# Side-chain changes in a minibinder against a type III secretion chaperone

The target was a type III secretion system chaperone from Sulfidibacter corallicola.

Target sequence: MKATEKLNSWLISIGTDVGLALALNQNGICAVKREEGPPLILEADDDDPNLSMISPLVDLSRYSRTERRRLLETSLQMNHVGGLAEIGMLALDEAEDRLLLTWSMPLALLDEPKLAETMDALLRLAQTLKAGYESDFTAEREASAQHPPPEFPPLPGMFA

Starting binder sequence: SKRRRLIRRLIIKILLRASDLFDDFYLFEFDVDDDDDDDDDLDDITVRVRVRTDDGTYILEMDGNDNLSVELID

Structure prediction before any mutation:
């Protein structure tokens, strides 16, 4: 049995348990999304016997150059041991200027319970990371309004 | 591969657009219409996704120019 056929049987079983029709398509891709989080995309190929999962977190092109740099620096810090090391890694999709959560494992090391557990963990982690990045930008914009550490008054807007 | 990364990117884009359109969904099937695997021409790639929602099943289609079409089928 091909590795992708076994993976597909696990996805079908997992989907049935939660009332979803999960399956790999002809390109070895499956996707799922919960109501409040980013989607999770699974990809497998018999020519490269690894399962990869990715989740899009942040479109970096929507942010200033300073915010973009800070997002990337924070992401590198999170990849350090003690951050995300046991669950996944943050990566840059340079062509789309998008931050991704990524994960990969050889198919030979997987079984259905591990797959289900990993999918659930990555969906929750992606939701948490996206929310955290968006919250950081709110704080960043407030800090930018007070940009110089020396306090100077925002002259015209102060009397409202 | 390079082509597989492009297909993945289109799938991500269409999923993000679906998230704007639907509160609760999951993806069921993906079809990719790609007639050449040696070419960097993104205009030839079309991704079609069947999306199940509480309101029914939709087909979403995105081409290499990021044009999206949406059709309710059930």
């Amino acid at each position: 049995m091909k590795a992708t056929e076994k993976l597909n049987s696990w996805l079908i079983s997992i989907g049935t348990d939660v009332g979803l029709a999960l399956a790999l398509n002809q390109n070895g891709i499956c996707a799922v999304k919960r109501e409040e989080g980013p989607p999770l995309i699974l990809e497998a190929d018999d020519d490269d016997p690894n399962l990869s999962m990715i989740s899009p977190l942040v479109d970096l092109s929507r942010y200033s150059r300073t915010e973009r740099r800070r997002l990337l620096e924070t992401s590198l810090q999170m990849n350090h041991v003690g951050g995300l090391a046991e669950i996944g890694m943050l990566a840059l999709d340079e062509a789309e200027d998008r931050l991704l959560l990524t994960w990969s494992m050889p198919l030979a090391l997987l079984d259905e319970p591990k797959l289900a557990e990993t999918m659930d963990a990555l969906l929750r982690l992606a939701q948490t990371l996206k929310a955290g990045y968006e919250s950081d930008f709110t704080a960043e914009r407030e800090a930018s309004a007070q940009h110089p550490p020396p306090e100077f008054p925002p002259l015209p807007g102060m009397f409202a | 591969s390079k082509r597989r990364r492009l297909i993945r990117r289109l799938i991500i884009k269409i999923l993000l657009r679906a998230s704007d359109l639907f509160d609760d969904f999951y993806l069921f099937e993906f079809d990719v219409d790609d007639d050449d695997d040696d070419d960097d021409d993104l205009d030839d790639i079309t991704v079609r996704v069947r999306v199940r929602t509480d309101d029914g099943t939709y087909i979403l289609e995105m081409d290499g120019n990021d044009n999206l079409s949406v059709e309710l089928i059930d």

Nothing was measured at the bench, and all structures and effects on binding are computed predictions.

## The binder's first helix and first two strands

The first candidate was F30→W, in the binder's first strand. Put simply, the binder was predicted to stick to the target much as before. Phenylalanine had rested against the target's N25, I29 and A31, and tryptophan kept N25 and I29. The larger aromatic ring seemed an adequate substitute with no advantage, so it was not kept.

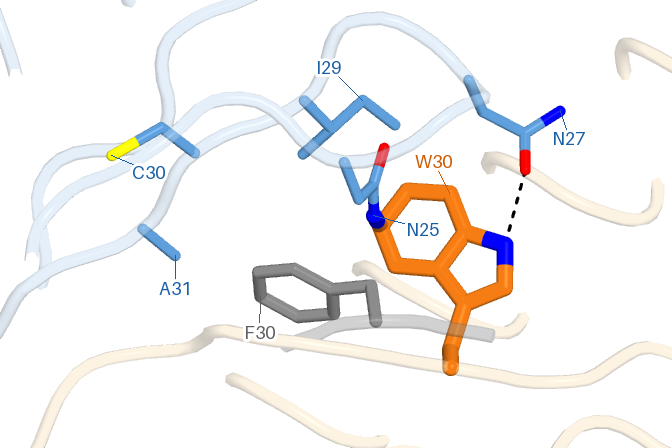
F30→W near the target's N25, I29 and A31, with the old side chain in gray, the new one in orange and target residues in blue. Each close-up shows one of several predicted models, with close polar atoms joined by dashes; some don't hold up in repeat predictions, and the text doesn't count them.

After I11→S, in the first helix, the modeled interface was plausibly as stable as before. Isoleucine had lain against the target's I29 and I41, which the small, polar serine only grazed, while the binder's V32 gained a backbone hydrogen bond to the target's Q26. Isoleucine may have been contributing little. The starting design stayed in place.

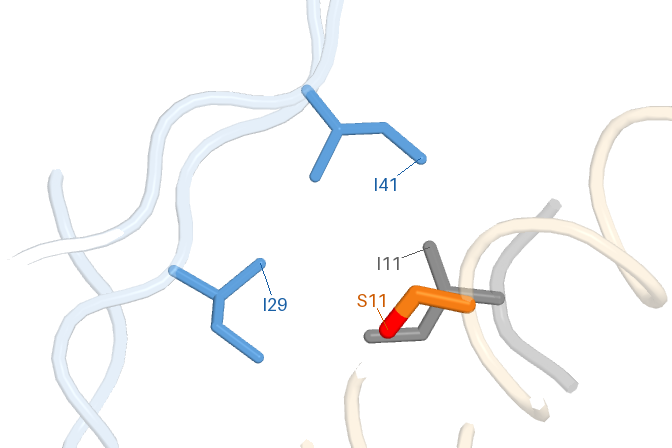
I11→S beside the target's I29 and I41.

When R4→T was modeled, near the start of that helix, the complex was about equally stable. Arginine had formed a salt bridge with the target's E43 and hydrogen bonds to its backbone at N27 and A44. Threonine merely brushed the target's I29 and E43. Polar contacts compete with water, which may explain why these were dispensable. The change was not carried forward.

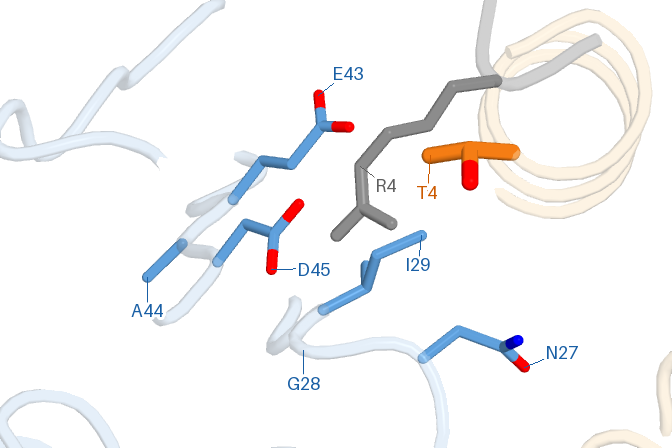
R4→T with the target's N27, I29, E43 and A44.

The S19→K variant, farther along the helix, looked in prediction like a worse binder than the best design so far. Serine had made glancing contact with the target's K33. Lysine could not be placed reliably, so repulsion between the positive side chains was only a possible explanation. Serine was retained.

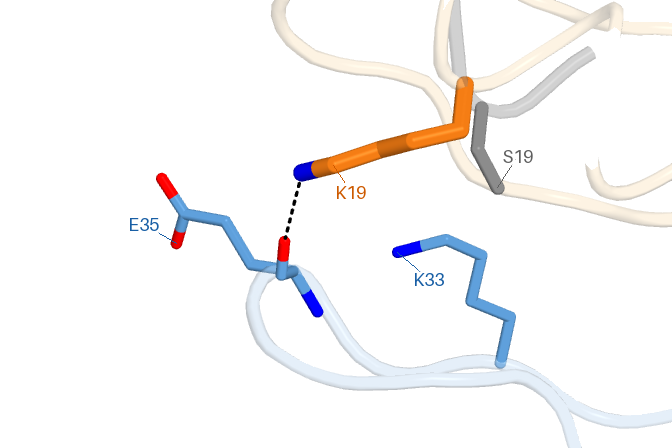
S19→K with the target's K33 and E35.

R52→N, in the second strand, had a roughly neutral influence on predicted binding. Neither arginine nor asparagine made lasting contact with the target, which probably explained why losing the charge mattered little. The change was set aside.

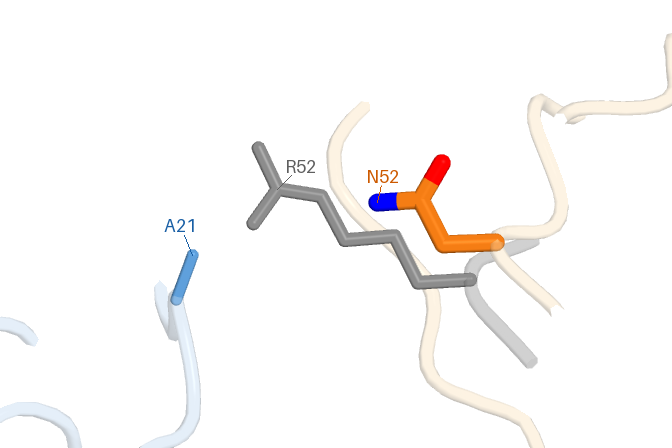
R52→N with the target's A21.

I11→L, back in the first helix, was predicted to make the binder stick far more tightly. Isoleucine had contacted the target's I29 and I41, whereas leucine settled against A31 and I41. In the binder's loop, F25 gained backbone hydrogen bonds with the target's K33 and E35, although the binder's D24 came near the like charge of the target's E36.

Leucine branches farther from the backbone than isoleucine and generally suits helices better. Since serine had been neutral here, the gain plausibly came from leucine's particular fit and the accompanying loop contacts. This candidate became the best design so far, and later candidates carried L11.

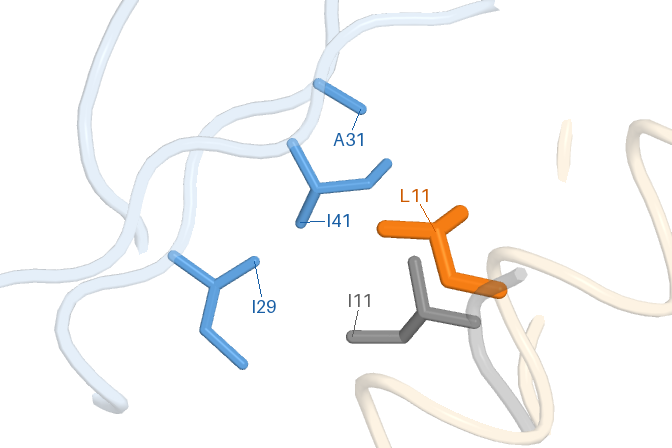
I11→L among the target's I29, A31 and I41.

## The first strand against the target's backbone

After Y26→D, in the first strand, the computed interface was plausibly less stable. Tyrosine had leaned on the target's L20, R34 and E35. Aspartate lost that packing and put a negative charge near the target's E35, which the binder's D24 also approached. Backbone hydrogen bonds from the binder's F25 and L27 to the target's E35 and K33, respectively, disappeared too. Lost packing and repulsion probably both contributed, and tyrosine stayed.

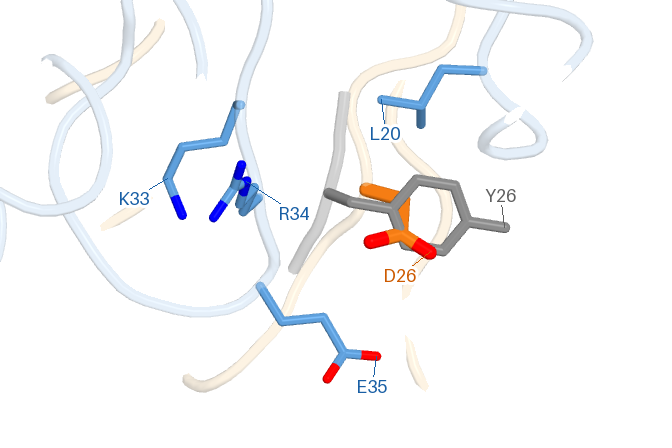
Y26→D beside the target's L20, R34 and E35.

When F30→N was modeled, the complex was destabilized. In the best design so far, phenylalanine covered the target's N25, I29, C30 and A31, but asparagine found no consistent partner. The binder shifted, its R4 losing a salt bridge to the target's E43 and its R8 gaining one to the target's D45. A small amide apparently could not replace a ring on this largely nonpolar patch, and the change was dropped.

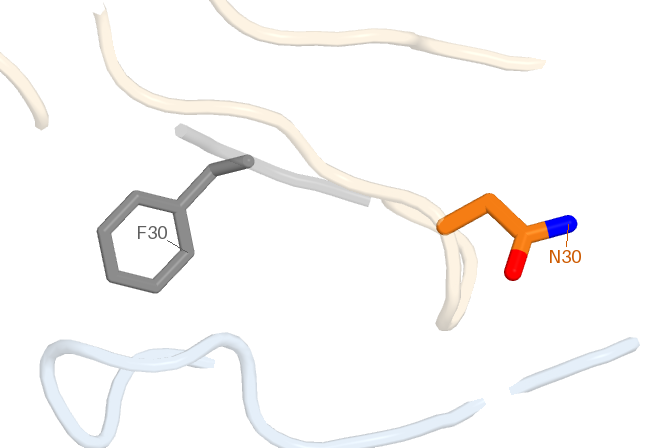
F30→N, with the old binder superimposed on the new pose.

The L27→A variant looked like a far worse binder in the model and was rejected. Leucine, in the first strand, had nestled against the target's A31 and K33 and paired with the K33 backbone. Alanine scarcely reached A31. The pairing vanished, as did the backbone hydrogen bonds of the binder's F25 and the contact of its Y26 with the target's R34. Alanine has the same backbone groups as leucine, so the larger side chain probably held this segment in position to bond.

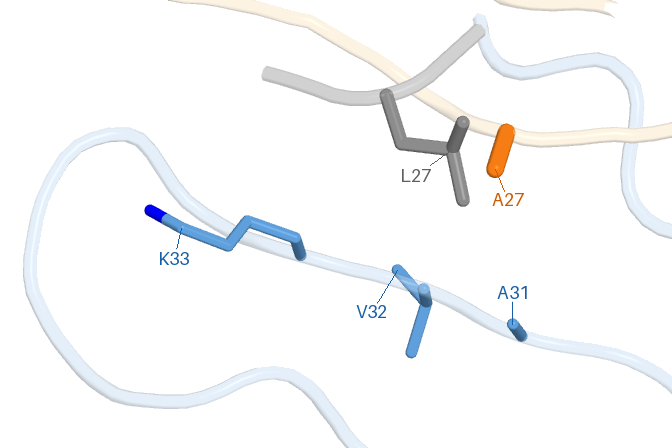
L27→A beside the target's A31, V32 and K33.

## The helix face and the neighboring strand

K13→R, within the binding helix, had little influence on predicted binding. Lysine and arginine each formed a salt bridge with the target's E96, suggesting that either positive group served. Lysine remained.

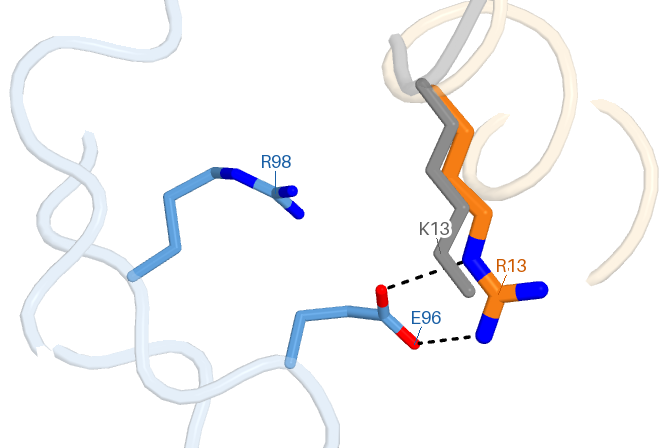
K13→R near the target's E96 and R98.

In plain terms, I12→F in the same helix was predicted to make the binder hold on far less tightly. Isoleucine had fitted against the target's P56 and R98, while phenylalanine met I41, I54 and P56. The binder's L16 lost its hold on the target's P56 and R98, and the binder's R4 lost its salt bridge to the target's E43. The ring may have been too bulky to fit without displacing its neighbors, and it was not kept.

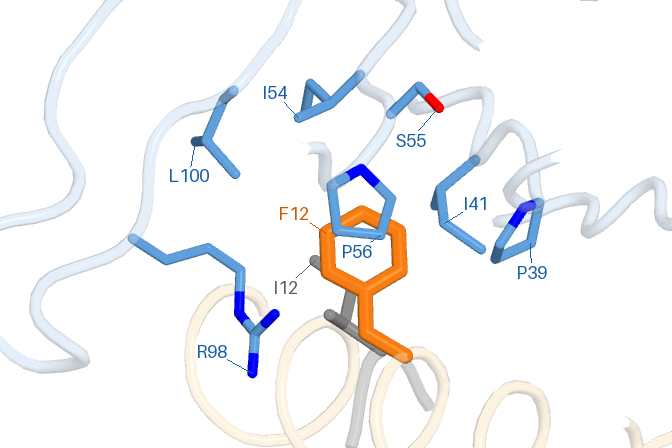
I12→F among the target's I41, I54, P56 and R98.

The predicted interface after Y26→W was plausibly less stable. Tryptophan touched the target's L20, R34 and E35 just as tyrosine had, so the direct contacts did not explain the result. As with aspartate at this strand position, the binder's D24 drew near the target's E35, a possible source of repulsion. Tyrosine again stayed.

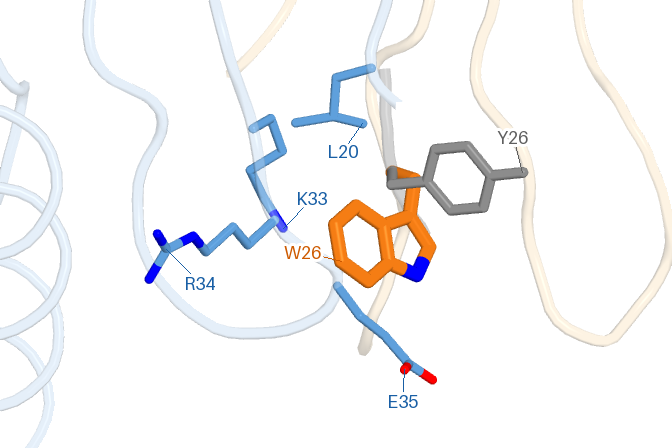
Y26→W beside the target's L20, R34 and E35.

Modeling R8→H in the helix gave a less stable complex. Arginine had made a salt bridge with the target's E43 and lain against its I54. Histidine, shorter and mostly uncharged, hardly reached either. The binder moved, and its R4 lost a salt bridge to the target's D45. New packing by the binder's L11 and L15 apparently could not make up for arginine's reach and charge, so R8 was retained.

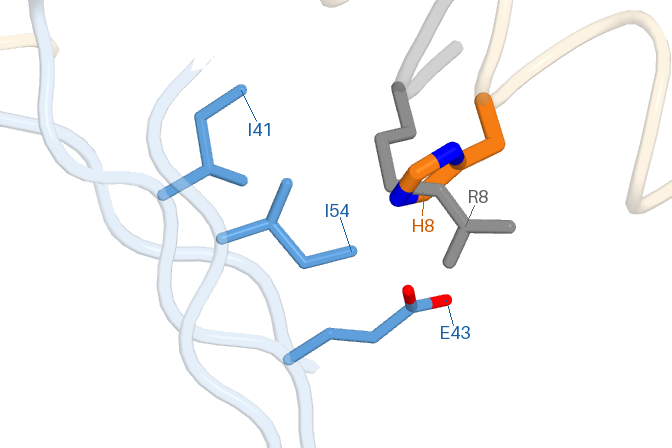
R8→H with the target's I41, E43 and I54.

The L16→F variant looked neither better nor worse in predicted binding than the best design so far. Leucine had rested on the target's P56 and R98. Phenylalanine kept both and extended to V58 and D59, while the binder's F30 lost touch with the target's C30. This helix position seemed to have room for a ring, but wider contact brought no net benefit, and leucine stayed.

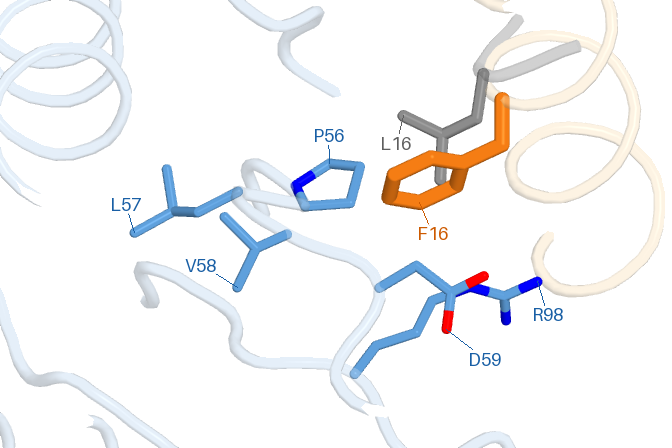
L16→F beside the target's P56, V58, D59 and R98.

## The first strand and the target's loop around N25

V32→S, in the binder's first strand at the edge of the interface, disfavored binding in the model. Valine had only skimmed the target's N25 and N27, and serine only skimmed its Q26. The binder nevertheless shifted, trading a salt bridge between its R4 and the target's E43 for one between its R8 and the target's D45. The faint direct contacts explained little, though valine's preference for strands may have helped maintain the local shape. The change was discarded.

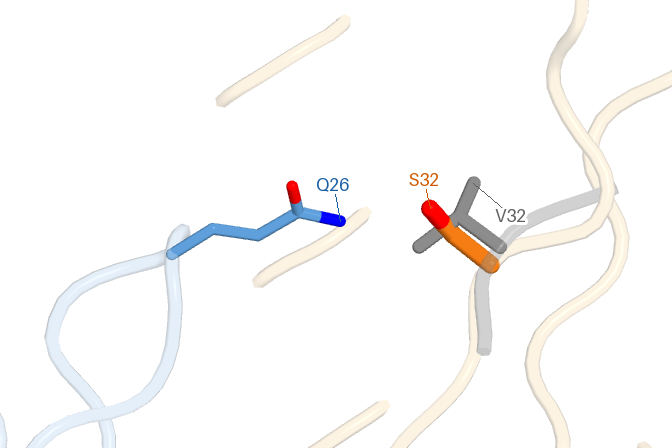
The binder's V32→S near the target's Q26, with the old binder superimposed on the new pose.

Put simply, F30→T was predicted to loosen the binder's grip. Threonine touched and hydrogen-bonded to the target's N25 and made a backbone hydrogen bond to its Q26, but gave up the ring's contacts with I29, C30 and A31. The pose changed, and the binder's I7 came away from the target's N27 and I29. The new hydrogen bonds seemed a poor exchange for aromatic packing, so phenylalanine remained.

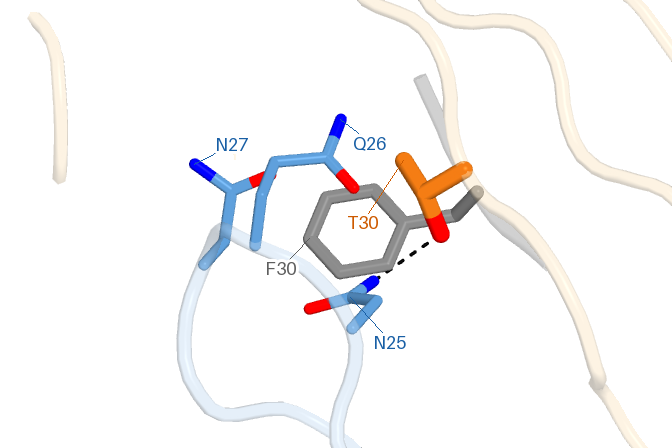
F30→T near the target's N25, Q26 and N27, with the old binder superimposed on the new pose.

After F28→I, the modeled interface was plausibly more stable. Both side chains made only marginal contact with the target's A21, so the contacts did not account for the gain. Isoleucine favors strand geometry and might have steadied the stretch between the binder's L27 and F30. This candidate became the best design so far, carrying I28 alongside L11.

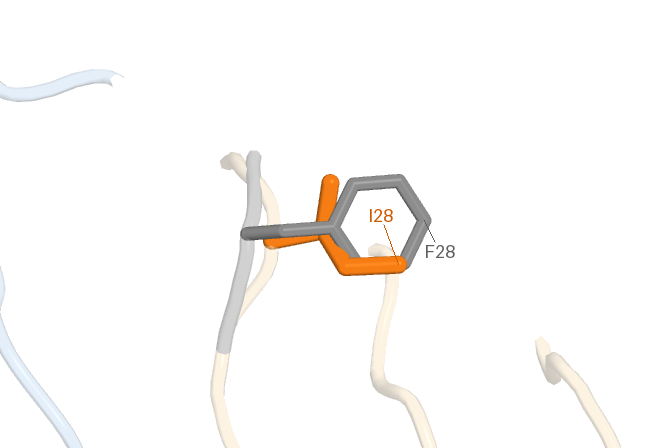
F28→I in the binder's first strand.

When F30→L was modeled on that design, the complex lost stability. Phenylalanine had spread across the target's N25, I29, C30 and A31, whereas leucine only grazed N25, I29 and A31. With tryptophan tolerated and asparagine and threonine disfavored, this suggested a need for a broad aromatic surface that hydrophobicity alone could not meet. The change was not kept.

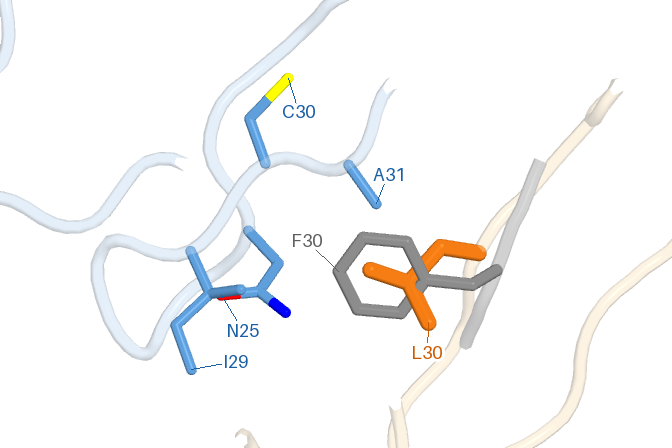
F30→L beside the target's N25, I29, C30 and A31.

## The whole interface

The best design overall carried I11→L/F28→I. It was predicted to bind far better than the starting design, and its interface was modeled with confidence.

Final binder sequence: SKRRRLIRRLLIKILLRASDLFDDFYLIEFDVDDDDDDDDDLDDITVRVRVRTDDGTYILEMDGNDNLSVELID

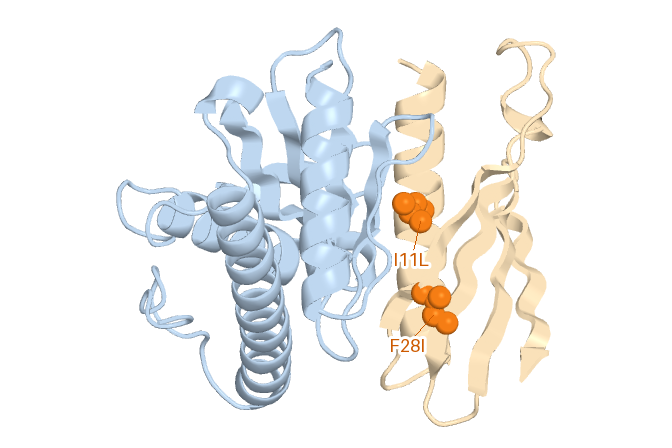
The final complex, with the target in pale blue, the binder in pale orange and the side chains changed by I11→L/F28→I as orange spheres.

On the binder's helix, the predictions favored a closely fitted nonpolar face: leucine at position 11 against the target's A31 and I41, and isoleucine at 12 against its I41, P56 and R98. Binder position 16 accepted leucine or phenylalanine. Among the binder's charged residues, arginine at 8 was preferred to histidine opposite the target's E43, and either lysine or arginine at 13 suited the target's E96. The binder's R4 was replaceable by threonine, at least in the starting design.

On the binder's first strand, the predictions favored tyrosine at 26, leucine at 27 to support backbone pairing with the target's K33, and an aromatic ring at 30 over the target's N25 and I29. Isoleucine at 28 and valine at 32 were also preferred, despite scant contact with the target.

The predictions argued against phenylalanine at binder position 12, lysine at 19, aspartate or tryptophan at 26, and shrinking the side chains at 27, 30 or 32. Overall, they favored side chains that let the helix and strand stay seated together over those that added a local contact at the expense of their neighbors.